Q: What is the target, and where does the binder sit?

A: It is a DUF4232 domain-containing protein from Streptomyces, possibly just one domain of it. A helical, 93-residue minibinder sits against a site made mostly of loops, with a few strand and helix residues. All structures and outcomes here are computed, and none has been checked by experiment.

Q: The target sequence is: MRIATRFVSRATASSMVVAALALVGFQATVQTASAATAGAPSVVTCTTANTKLTVTEVSRPINHLLLKATNTGTKPCYAYIAPYLRAGADAQAPVSWAEETTPQAVVTLEPGQSAYAGITTSTPDGEGGAKEKTLGVVFADRNGHAINKEKTLKLPKDGVFFNSAATVTYWQDNAKDALAW

The starting binder is: MSRKYKRFKRRLQRFFAKAGPKGLSFYGGEFLYRQFLKELRQEPNFEGYAKSLNVKKMKREIKAFAAEYGVDWDLTDEQAQELVDIIKDYAAQ

Each design edits the parent sequence, meaning the best so far. What does R10Q+F26I+E30V do?

A: It gives a much poorer predicted binder, with a shifted pose. In the binder's second helix, Phe26 lies against target Arg86 and the Ala91 to Pro94 loop; the smaller Ile26 loses Arg86 and Ala91. Binder Val30 keeps glutamate's contacts with target Tyr84 and Pro94, while Gln10 meets target Ala165 instead of Ser164. Losing the ring may matter, but no swap is isolated.

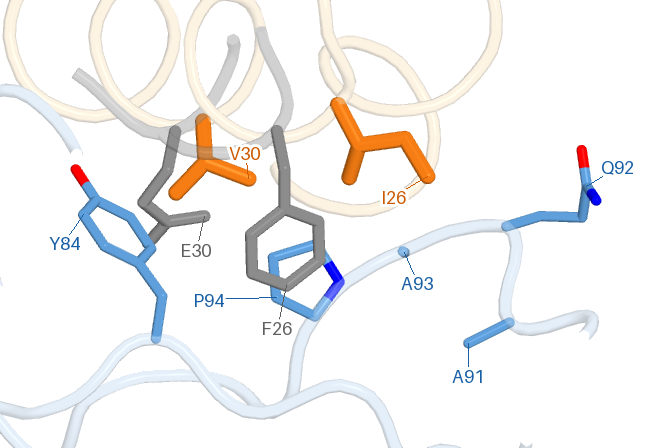
F26I+E30V near target Tyr84 and Ala91 to Pro94, with the old binder laid onto the new pose, old side chains gray, new ones orange and target residues blue. The close-ups each come from a single predicted structure, whose polar contacts are dashed; some don't hold up in repeat predictions, and the text doesn't count them.

Q: How about Q13F+R14H+F31Q?

A: Predicted binding is much weaker, and the pose moves. In the binder's first helix, Phe13 cannot make glutamine's hydrogen bond to the target Pro94 backbone. New hydrogen bonds, from binder His14 to target Ser164 and from binder Gln31 to target Tyr84 and Gly144, apparently do not compensate.

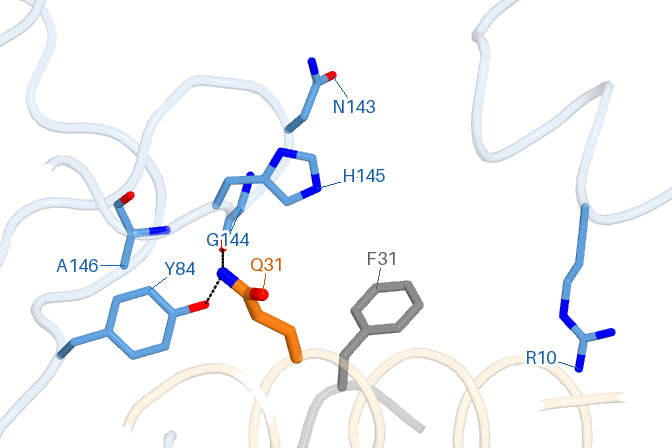
F31Q beside target Tyr84, Gly144 and His145.

Q: And Q13H+F31Y?

A: This design is a better predicted binder and becomes the parent sequence. Binder His13 keeps the bond to the target Pro94 backbone and rests against Ser96. Binder Tyr31, still aromatic, stays on target Gly144 and His145. The pose shifts, and binder Arg10 gains a hydrogen bond to the target Asp125 backbone. Neither swap can be credited alone.

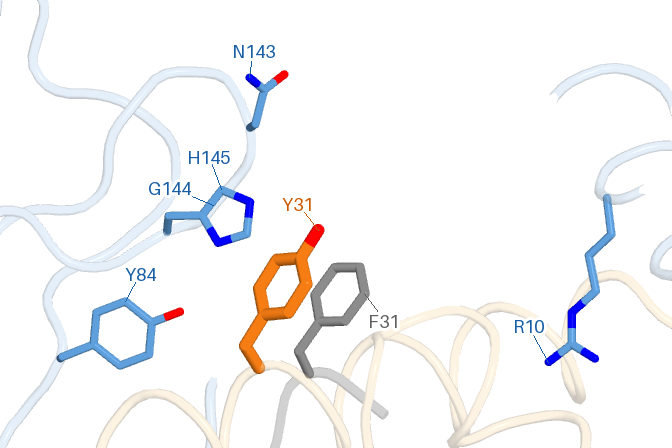
F31Y beside target Tyr84, Gly144 and His145.

Q: What happens with E30D?

A: Predicted affinity is higher, so the swap is carried forward. The shorter acid stays against target Pro94 but leaves Tyr84, which now hydrogen-bonds to binder Arg34. Binder Leu24 and Tyr31 also reach target Leu23. Shortening the side chain may let its neighbours settle more favorably.

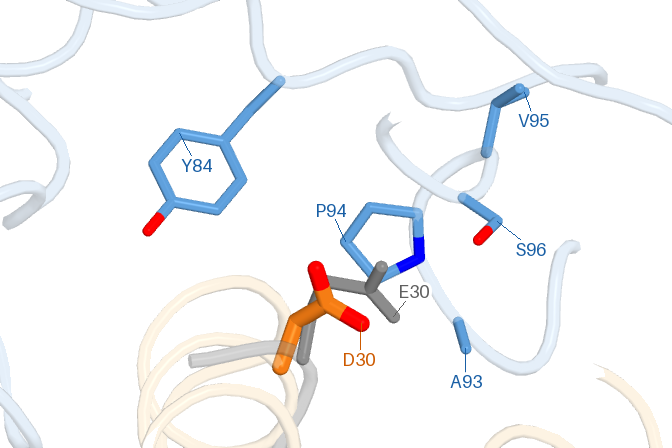
E30D near target Tyr84 and Pro94.

Q: What about F36P?

A: It is predicted to be severely damaging. Binder Phe36 has no consistent target contact, yet with proline the binder cannot be placed reliably. Proline lacks the backbone hydrogen a helix needs, so it probably disrupts the second helix.

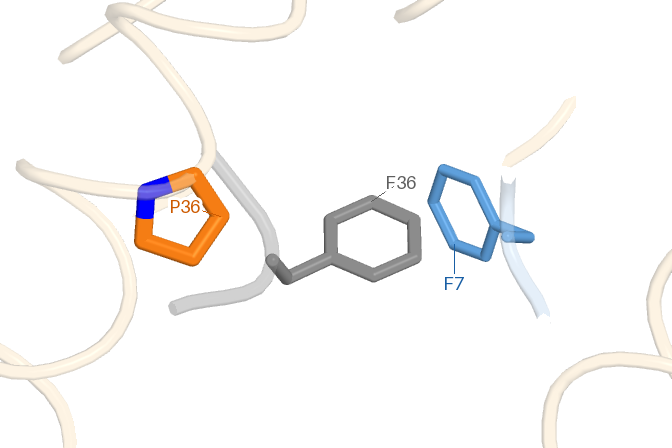
F36P near target Phe7, with the variant laid onto the earlier pose.

Q: How does F36L+E43Y+Y49S fare?

A: Predicted binding is weaker. None of the replaced residues touches the target steadily. Tyr43, in a binder loop, now lies against target Ile3 and Ala4, which binder Leu36 and Ser49 respectively graze, while binder Ala17 leaves target Gln92. The removed aromatic rings may have supported the binder's own fold.

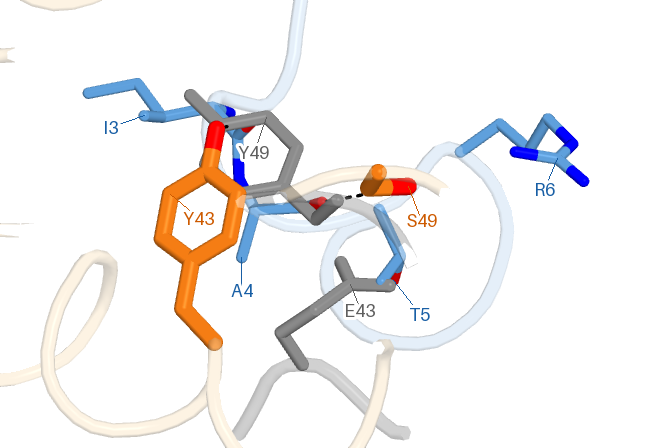
E43Y+Y49S near target Ile3 and Ala4, with the old binder laid onto the new pose.

Q: And L40D+R41H?

A: Predicted affinity is much lower. Binder Arg41 loses its salt bridge to target Glu99, and in a shifted pose His41 meets target Ile3 and Arg6. Binder Asp40 only brushes target Arg2 and Arg6, and binder Met1 and Tyr5 lose their contacts. The missing charge pair could contribute, as could aspartate's poor fit in helices.

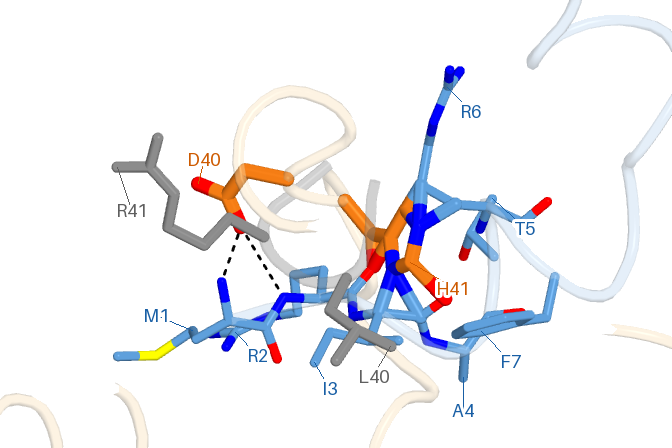
L40D+R41H near target Arg2, Ile3 and Arg6, with the old binder laid onto the new pose.

Q: What does A17H+L24I give?

A: A poorer predicted binder. Binder His17 extends alanine's contact with target Gln92 to Ala93 and bonds to the Gln92 backbone, but binder His13 loses its bond to target Pro94. Binder positions 24 and 31 also let go of target Leu23. The bulkier residue may displace its neighbour one helical turn away.

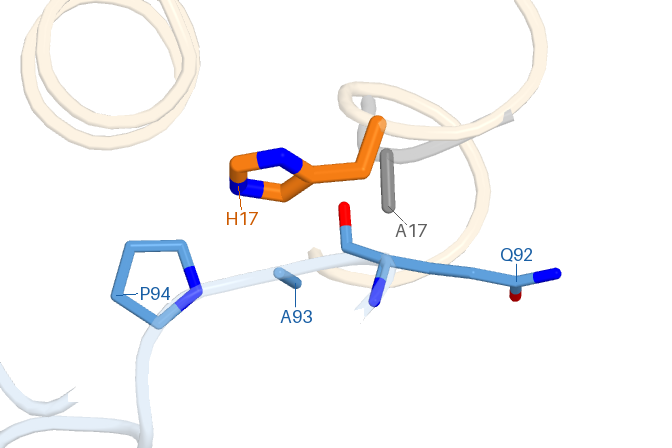
A17H beside target Gln92, Ala93 and Pro94.

Q: What about F26N?

A: Predicted binding is far weaker. Of the target patch that binder Phe26 covers, Asn26 reaches only Gln92. A small polar amide seems unable to replace a broad ring lying across alanine, proline and arginine side chains.

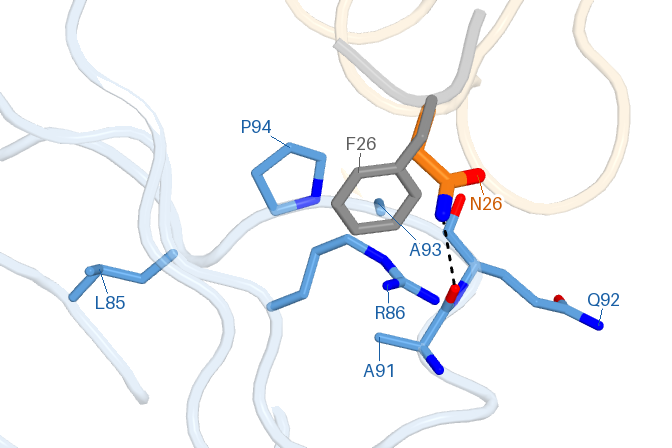
F26N beside target Arg86 and Ala91 to Pro94.

Q: And H13L?

A: Predicted affinity is lower. Binder Leu13 still touches target Ala93 and Ser96, but has no donor for the Pro94 backbone. With the packing preserved, the missing hydrogen bond is the likely cause.

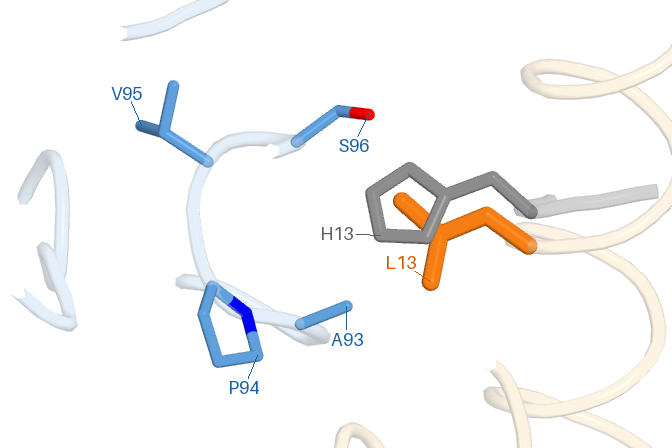
H13L beside target Ala93, Pro94 and Ser96.

Q: How does H13V compare with the parent sequence?

A: It too is a poorer predicted binder. Binder Val13 loses the same hydrogen bond, leaves target Ser96 and only skims Ala93 as the pose shifts. Valine seems to offer neither the reach nor the polarity for this spot.

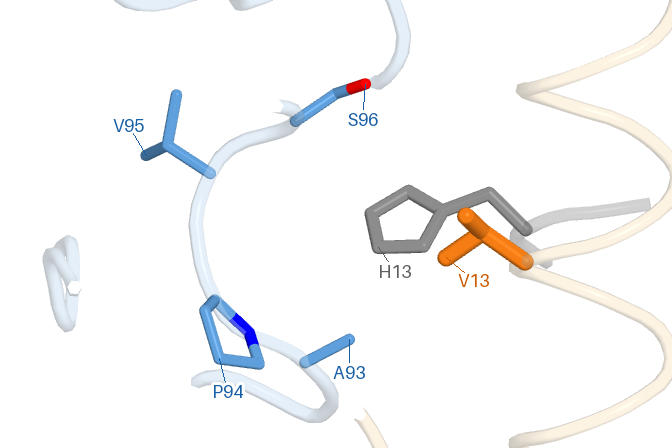
H13V beside target Ala93, Pro94 and Ser96.

Q: What comes of G29N+R34N+E68Q?

A: The combination is predicted to be advantageous and becomes the parent sequence. Binder Asn34 stays on target Trp97 but gives up arginine's hydrogen bonds to Tyr84 and Gly144. Binder position 29 still has no regular partner, and position 68, in the fourth helix, grazes target Arg10 instead of Met16. Binder Asp30 gains packing with target Tyr84, and binder Arg41 with target Glu99, while the target Leu23 contacts vanish. These changes do not clearly explain the gain.

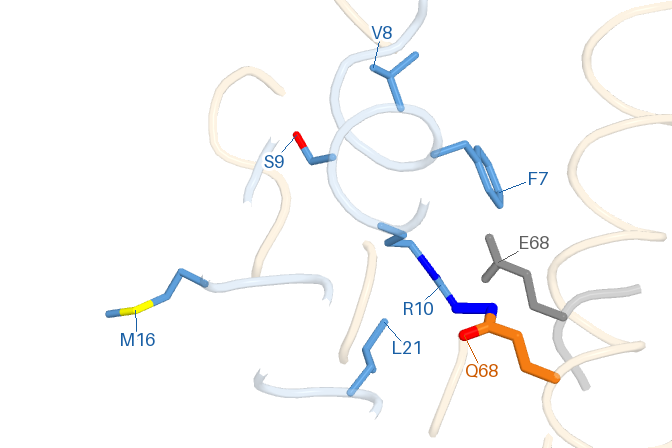
E68Q near target Phe7, Arg10 and Met16.

Q: And R10A+R14E+A17L?

A: Predicted binding is much weaker. Binder Arg10 forms a salt bridge and a backbone hydrogen bond with target Asp125, and binder Arg14 pairs with target Glu127. Alanine and glutamate lose all this, and glutamate may be repelled by that acidic loop. Binder Leu17 stays on target Gln92, but binder His13 loses its backbone bond, so charge may not be the whole cause.

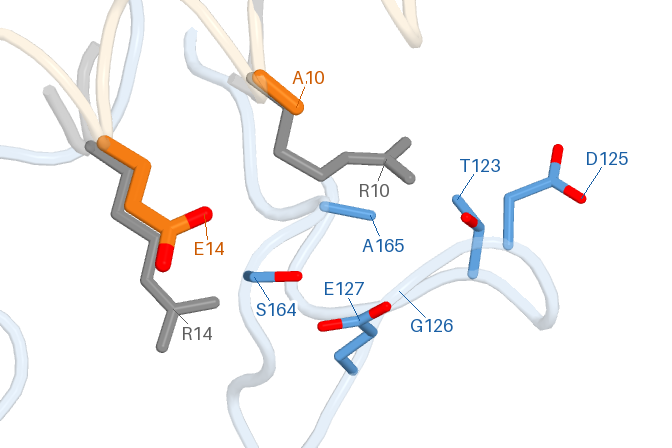
R10A+R14E near target Asp125, Glu127, Ser164 and Ala165.

Q: What about K38R+R41Q?

A: It is predicted to be tolerated, with about the same affinity, so the parent sequence stays. Binder Gln41 replaces the salt bridge to target Glu99 with a hydrogen bond, suggesting that a neutral donor can suffice. Binder Arg38 just brushes target Val18, whereas lysine has no regular partner.

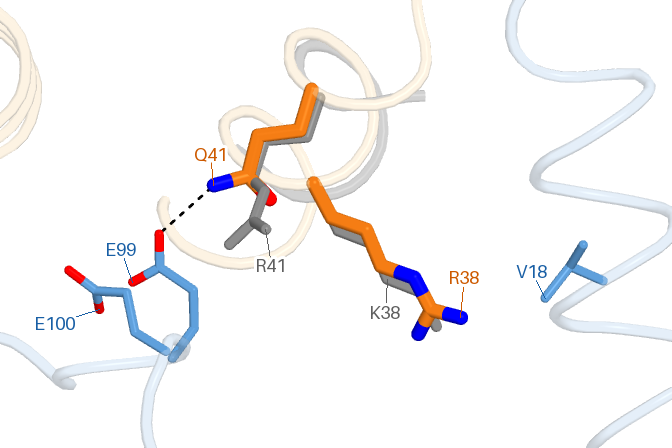
K38R+R41Q near target Val18, Glu99 and Glu100.

Q: What does F26P do?

A: Predicted affinity is lower. Binder Pro26 only grazes target Gln92 and Pro94, giving up phenylalanine's broad contact. A new salt bridge from binder Lys9 to target Glu100 apparently cannot make up for it.

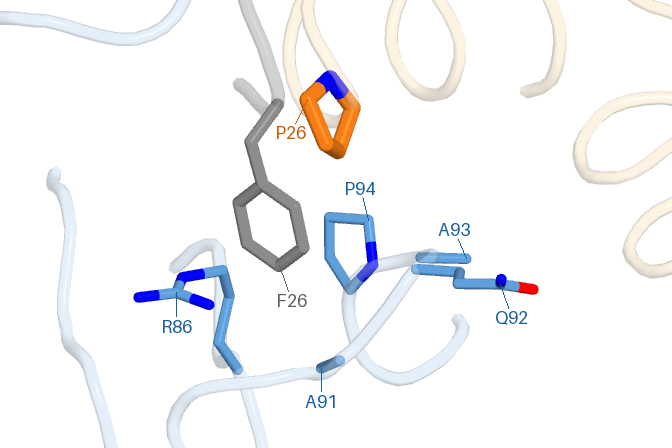
F26P beside target Arg86 and Ala91 to Pro94.

Q: Which design is best overall?

A: The one carrying Q13H+G29N+E30D+F31Y+R34N+E68Q, a far better predicted binder than the start, with a confidently modelled interface. Its sequence is: MSRKYKRFKRRLHRFFAKAGPKGLSFYGNDYLYNQFLKELRQEPNFEGYAKSLNVKKMKREIKAFAAQYGVDWDLTDEQAQELVDIIKDYAAQ

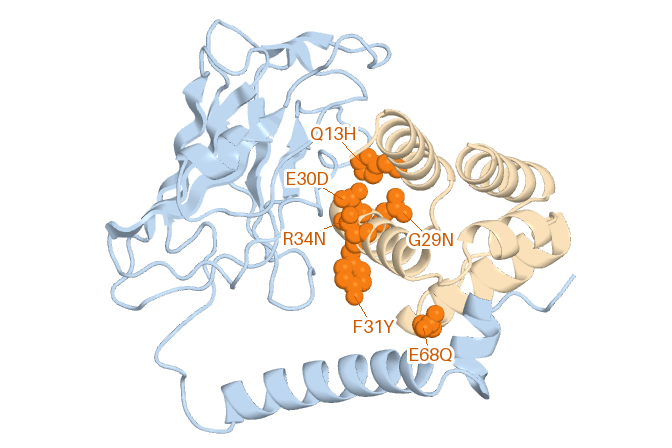
The final complex, with the target pale blue, the binder pale orange and side chains that differ from the start as orange spheres.

Q: What does this target want from a binder?

A: The predictions favor two helices meeting the target loop around Pro94. On the binder, that means a broad hydrophobic ring at Phe26, a hydrogen-bond donor such as His13, and the shorter acid Asp30. Binder Tyr31 covers target Gly144 and His145, and the unvaried binder Tyr27 lies on target Tyr84 and Val138 and bonds to Glu150.

Around this centre, the predictions favor partners for the target's acids: binder Arg10 and Arg14 for target Asp125 and Glu127, and binder Lys9 plus arginine or glutamine at 41 for target Glu99. That evidence comes from contacts and combined swaps, so it is less certain. They argue against nonpolar side chains at binder position 13, smaller ones at 26, proline in the middle of the second helix, and stripping positive charge from the first.